Antibody Fv variants against a bacterial HicA family toxin

The starting design is an antibody Fv modelled against a bacterial addiction module toxin of the HicA family. It sits across the target's strands and nearby loops, with one edge resting on a helix. Nothing here comes from the lab: the structures are predicted, and a model judges each effect.

Target sequence: MKAQKTRDVLKYLKGLGWVYLRDGQGSHELWGMPDESVKASIPTGHREVSPGVLRQIQNAGVELPREWR

Starting design: VH: QVQLVQSGAEVKKPGASVKVSCKAFGYTFTGYRMHWVRQAPGQGLEWVGWINPEFDITNYAQKFQGRVTMTRDTSISTAYMELSRLRSDDTAVYYCARSSLGEGAMEIWGQGTMVTVSS VL: DIQMTQSPSSVSASVGDRVTIACRASESVKNFLNWYQQRPGKAPQLLIYAASKLQSGVPSRFSGSGSGTDFTLTINSLQPEDFATYYCQQHYYRQRTFGGGTKLEIK

In silico complex, binder last:
Amino acid sequence: MKAQKTRDVLKYLKGLGWVYLRDGQGSHELWGMPDESVKASIPTGHREVSPGVLRQIQNAGVELPREWR
Amino acid sequence: QVQLVQSGAEVKKPGASVKVSCKAFGYTFTGYRMHWVRQAPGQGLEWVGWINPEFDITNYAQKFQGRVTMTRDTSISTAYMELSRLRSDDTAVYYCARSSLGEGAMEIWGQGTMVTVSS
Amino acid sequence: DIQMTQSPSSVSASVGDRVTIACRASESVKNFLNWYQQRPGKAPQLLIYAASKLQSGVPSRFSGSGSGTDFTLTINSLQPEDFATYYCQQHYYRQRTFGGGTKLEIK
């Protein structure tokens, strides 16, 4: 899993129907489906999303692009 | 010096639109949210919405959904709020305010822009 | 929408007094609660964030406490410059909400 630009991660998640839900701790925001059936904490205050956070998004049930691996 | 400088007072008729600007100085404009908060004469503070200027993501108060548009021009570090179909109860001082992500605290405020809606 | 109720709506006090202002949320906002001061004719200024953290440059006579639904702003040893209106504000929910304000007046 390779770090990805935050704007690319947000663009991908928005394409799946994810929206901003609410603030999280620190520079994180909670994003997910409008019904919150799938959701994850995203570090939108950083220019890149770490491999660890990408794995958390994947573990929340999101199929990530293969080129991120 | 970190500061936010807003456009001047506006007088509008009912049914018109107003666009207020907020120019940021002394910090990386795209690194923070920009909020808009209004205050009618003698009243409390009312949140209108925010924009994340890096990603062009907006979050509007439900009351203003459909009448407010928040935009920015990152080349001149300026945020805008446009409110349409004005009515007399939109008369207020409109503030821009910067917040960090996550904390949601509006730490730097503009001087305010008075918008008066009268026939 | 979540409602933020401040009490009292106004309070009269003297320089040197200790004043407490309450803010109650209709649903839990955890610690996502800020306090602002607004002097007459001025823009608001941040005092407290994350329920209890003092903003840089704010005198230590200001303190915040609480979590969940019940929050308190305390001003120890009131000074002449503290006569202003105080607002709480939650940001736990997508829709930000301010309290109605508490006007602190000189007695």

Numbering is sequential along each chain. Binder residues are marked VH or VL, and unmarked residues belong to the target.

At the centre, VH R33 forms salt bridges with target D23 and E29. D23 also pairs with VL R96, hydrogen-bonds to VL H91 and lies against VL F32. Target Y20 is surrounded by VH W50, VH N59, VL R94 and VL R96. In CDR-H2, VH F55 covers the helix, VH I57 meets W31 and VH E54 pairs with R47, while CDR-H3 reaches the target loops at G26 and T44.

The first mutant combines VH R33N, VH N59L and VL Y92W, and it ranks lower than the start, which remains the running best. The original residues engaged D23 and E29, Y20, and R22, respectively. The model cannot place this mutant reliably. Losing the arginine's salt bridges is a plausible cause, but the three changes cannot be separated.

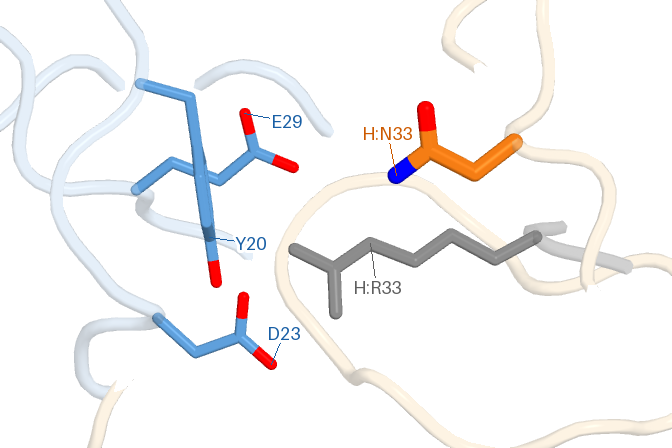
VH R33N beside target Y20, D23 and E29, with the old side chain in gray, the new one in orange and the target in blue. The close-ups each come from a single predicted structure, whose polar contacts are dashed; a bond that most other predictions lack is treated as absent in the text.

With VH G104K, predicted affinity increases, and the mutant becomes the running best. The CDR-H3 glycine only grazed D23. Lysine lies against that residue and hydrogen-bonds to the backbone of G24, G26 and H28, so its length probably helps by delivering an amino group to the loop's carbonyls. Nearby, VL F32 gains contact with Q25, while VL H91 loses its packing against D23.

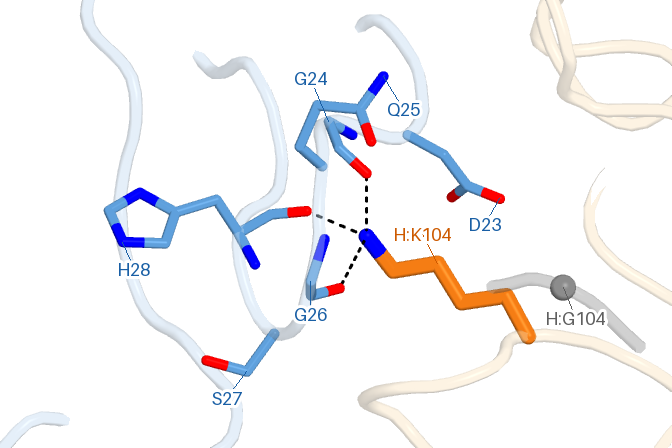
VH G104K beside the target stretch from D23 to H28.

VH F55Y makes the modelled interaction stronger and is kept. Both rings rest on T6, R7 and L10 of the target helix. A hydroxyl may suit this partly polar surface, but the unchanged contacts do not explain the gain.

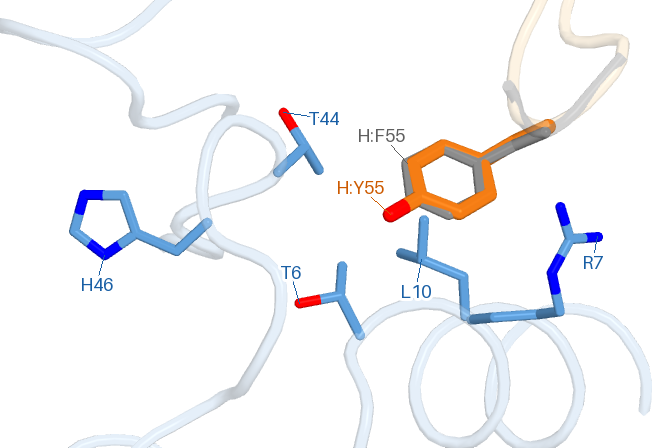
VH F55Y with target T6, R7 and L10.

Together, VH G102Y, VH K104Q and VL R94S rank far lower, and none is carried forward. The tyrosine lies against G26 and S27, which glycine only brushed, and the serine still touches Y20. Glutamine keeps contact with D23 but lacks the lysine's backbone hydrogen bonds. That loss may contribute, though no single change can be blamed.

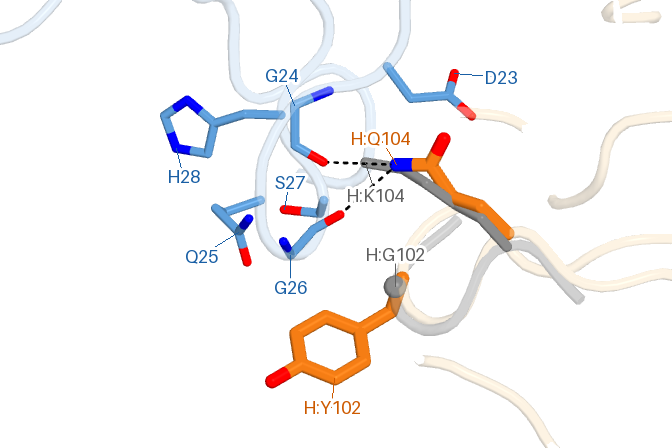
VH K104Q and VH G102Y along target residues D23 to H28.

Predicted affinity decreases with VL R94I, so arginine stays at this CDR-L3 position. Both side chains contact Y20. Arginine's flat, charged end can interact favorably with an aromatic ring, which a branched hydrocarbon may be unable to replace.

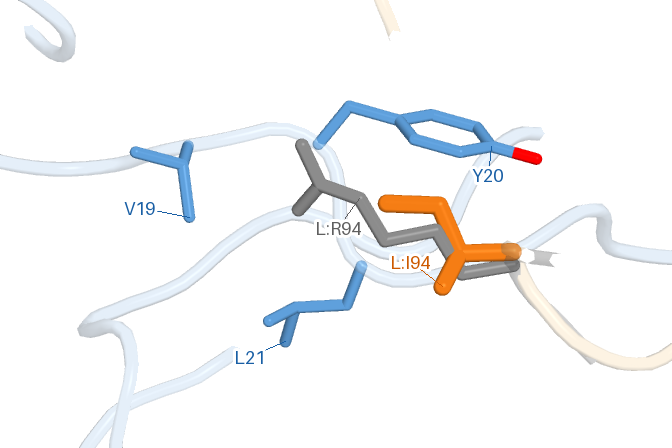
VL R94I near target V19, Y20 and L21.

VH R33S is far less likely to bind, by the model, and is dropped. The CDR-H1 arginine bridged D23 and E29, whereas the serine mutant has no dependable predicted placement. Serine is short and uncharged, and since this change stands alone, it suggests that pairing with the two acids anchors the interface.

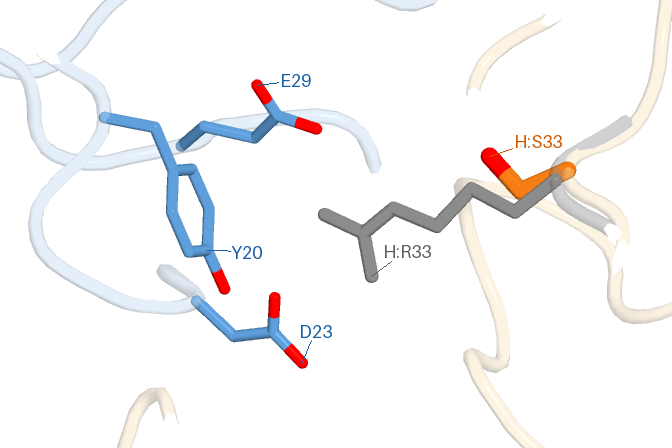
VH R33S with target Y20, D23 and E29.

VH Y55I ranks about level with the running best, which keeps its tyrosine. Isoleucine holds R7 and L10, gives up T6 and picks up K11 and W31. VH E54 also settles against R7, and VH I57 against K14. The helix seems to accept more than one packing arrangement.

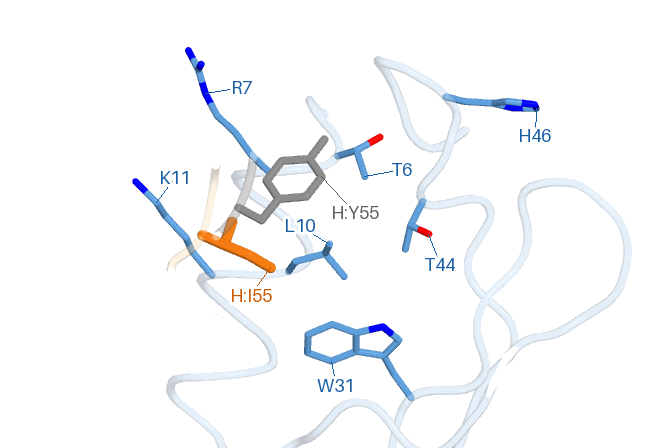
VH Y55I among target T6, R7, L10, K11 and W31.

The modelled interaction gets stronger with VH G102R, which joins the running best. Where glycine made only glancing contact with G26 and S27, arginine lies against G26. Its long side chain may cover this loop more fully, and no salt bridge appears that would credit its charge.

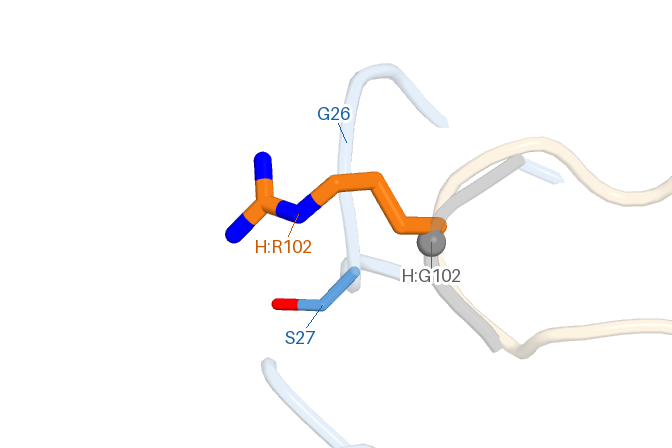
VH G102R next to target G26 and S27.

VL F32S leaves predicted affinity about the same and is not adopted. The CDR-L1 ring covered D23, G24 and Q25, while serine makes no lasting contact. The hydrogen bonds from VH K104 to G24 and H28, and from VL H91 to D23, also disappear. The contacts do not explain why these losses are tolerated.

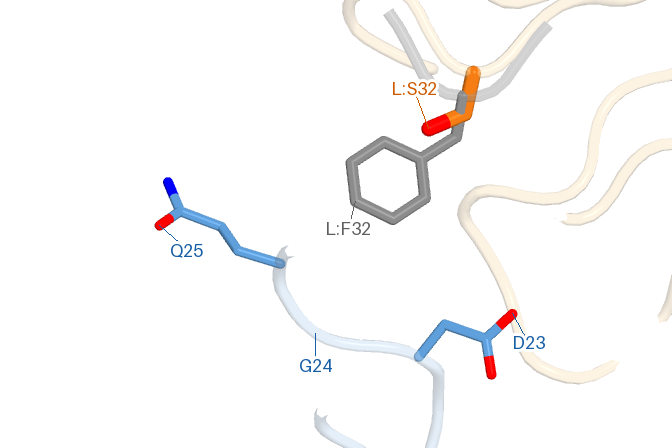
VL F32S with target D23, G24 and Q25.

VL R94F ranks lower and is set aside. Phenylalanine contacts Y20, as arginine does. With both an aromatic and an aliphatic replacement falling short, the position appears to favor arginine's charge or reach over hydrophobic contact alone.

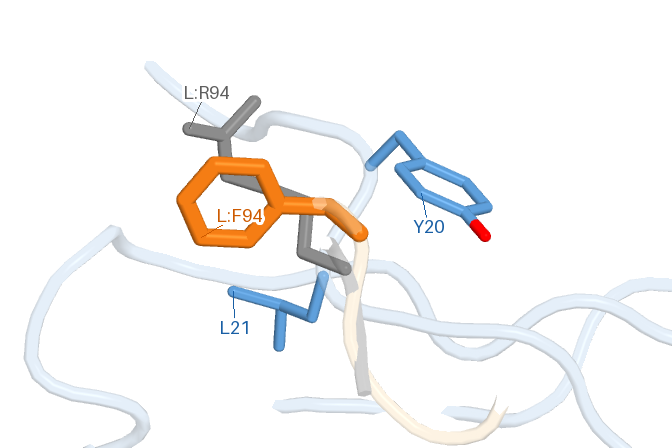
VL R94F beside target Y20 and L21.

With VH K104Y, the modelled interaction is essentially unchanged, and lysine is retained. Tyrosine keeps contact with D23 and both packs against S27 and H28 and hydrogen-bonds to their backbone, giving up the bonds to G24 and G26. VH E103 adds a backbone hydrogen bond to G26. Reaching the loop backbone may therefore matter more here than a positive charge.

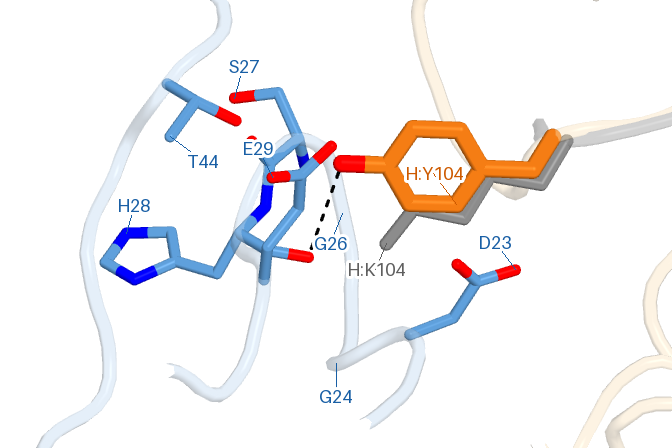
VH K104Y with target D23, G24, G26, S27 and H28.

VL Y92H ranks about the same, so the running best stands. Either ring only skims R22 and D23, which fits a peripheral role for this position. VL F32 loses its packing against D23 at no evident cost.

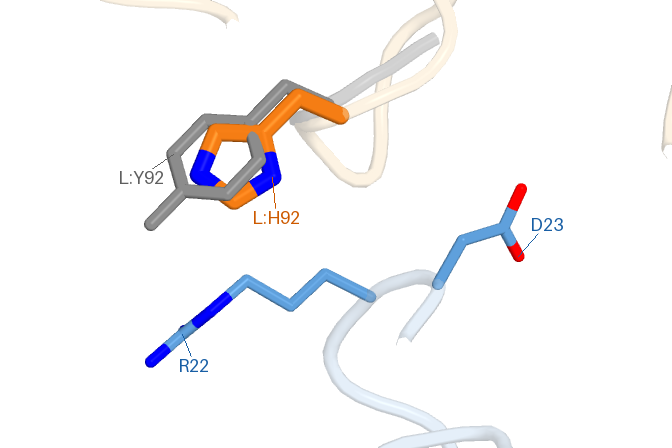
VL Y92H near target R22 and D23.

VL Q95E increases predicted affinity and is carried forward. Neither glutamine nor glutamate makes a persistent contact with the target, so the contacts offer no explanation. An effect on overall charge or on the shape of CDR-L3 is possible.

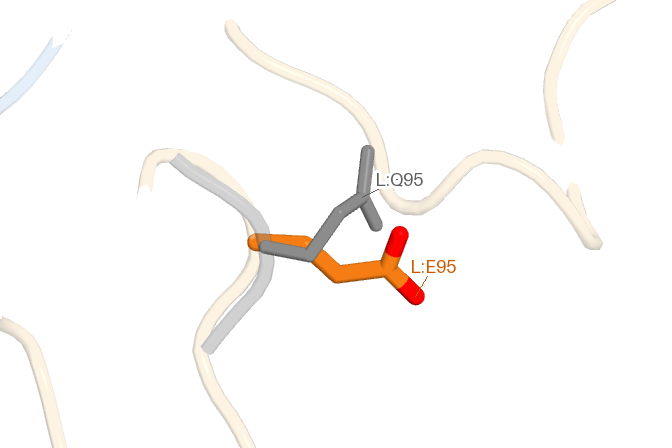
VL Q95E, with no target residue close enough to be drawn.

The mutant carrying VH G31D, VL Y93S and VL R96N is more likely to bind, by the model, and becomes the running best. The aspartate forms a salt bridge with R47 and the serine lightly brushes R22, both from positions that had no steady contact. The asparagine gives up the arginine's hydrogen bond to Y20 and salt bridge with D23. The new charge pair may outweigh those losses, since D23 has other partners, but none of the changes is tested alone.

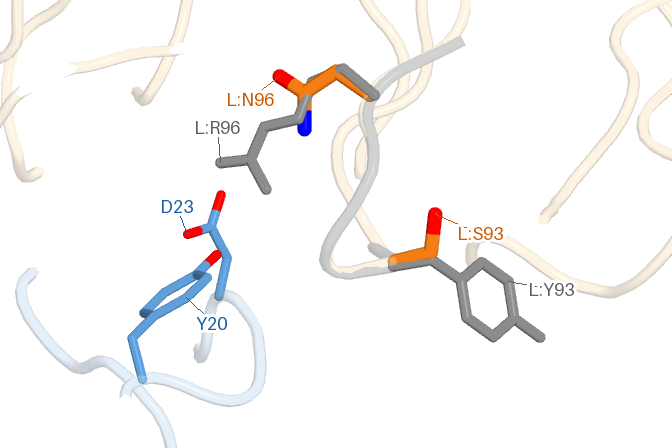
VL R96N and VL Y93S with target Y20 and D23.

VL F32H makes the modelled interaction weaker and is not kept. Histidine only grazes D23 and G24, where phenylalanine covered both along with Q25. Lost packing is an incomplete explanation, because serine was tolerated here. Histidine itself may fit poorly, or the intervening changes may have made the packing more important.

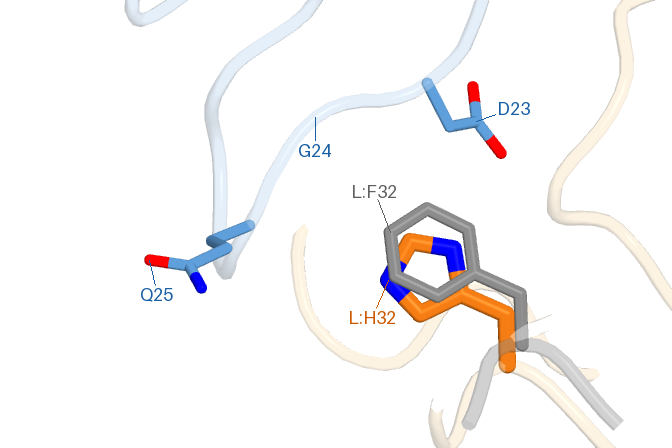
VL F32H beside target D23, G24 and Q25.

Predicted affinity holds roughly steady with VL F32Y, and phenylalanine stays. Tyrosine preserves the packing against D23 and G24 and exchanges that against Q25 for a hydrogen bond to its backbone, apparently an even trade.

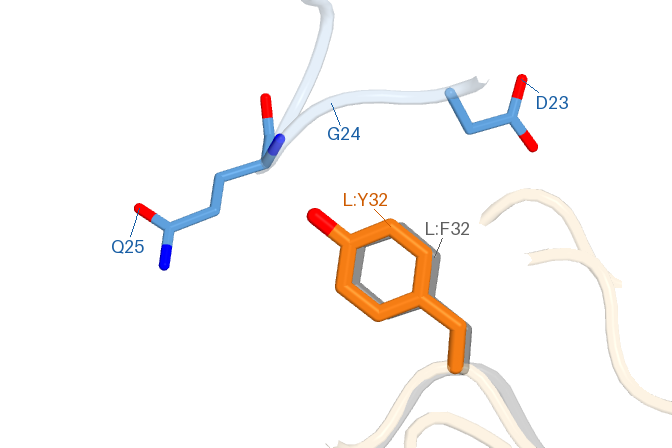
VL F32Y against target D23, G24 and Q25.

The best design of the series carries VH G31D, VH F55Y, VH G102R and VH G104K, along with VL Y93S, VL Q95E and VL R96N. It ranks far higher than the start, and its interface is predicted with confidence.

Final design: VH: QVQLVQSGAEVKKPGASVKVSCKAFGYTFTDYRMHWVRQAPGQGLEWVGWINPEYDITNYAQKFQGRVTMTRDTSISTAYMELSRLRSDDTAVYYCARSSLREKAMEIWGQGTMVTVSS VL: DIQMTQSPSSVSASVGDRVTIACRASESVKNFLNWYQQRPGKAPQLLIYAASKLQSGVPSRFSGSGSGTDFTLTINSLQPEDFATYYCQQHYSRENTFGGGTKLEIK

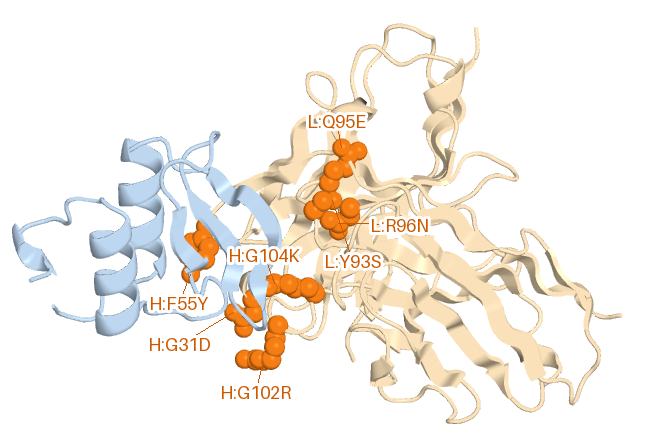
The whole final complex, with the target in pale blue, the binder in pale orange and the side chains that differ from the start as orange spheres.

Against this target, the predictions favor arginine at VH 33 to pair with D23 and E29, and arginine at VL 94 against Y20, alongside VH W50 and VH N59. Along G24 to H28, they favor a long side chain at VH 104 that hydrogen-bonds to the backbone, either lysine or tyrosine, with arginine at VH 102 covering G26. Tyrosine or isoleucine at VH 55 suits the helix, and phenylalanine or tyrosine at VL 32 suits the surface at D23 and G24.

The top-ranked design also meets target R47 with the acidic VH D31 and VH E54, the latter pairing with R7 too, though neither contribution is isolated. Glutamate is favored at VL 95 without a steady contact, and the salt bridge from VL 96 appears dispensable in the combination tried. The predictions argue against a short, neutral residue at VH 33, hydrophobic replacements at VL 94 and histidine at VL 32.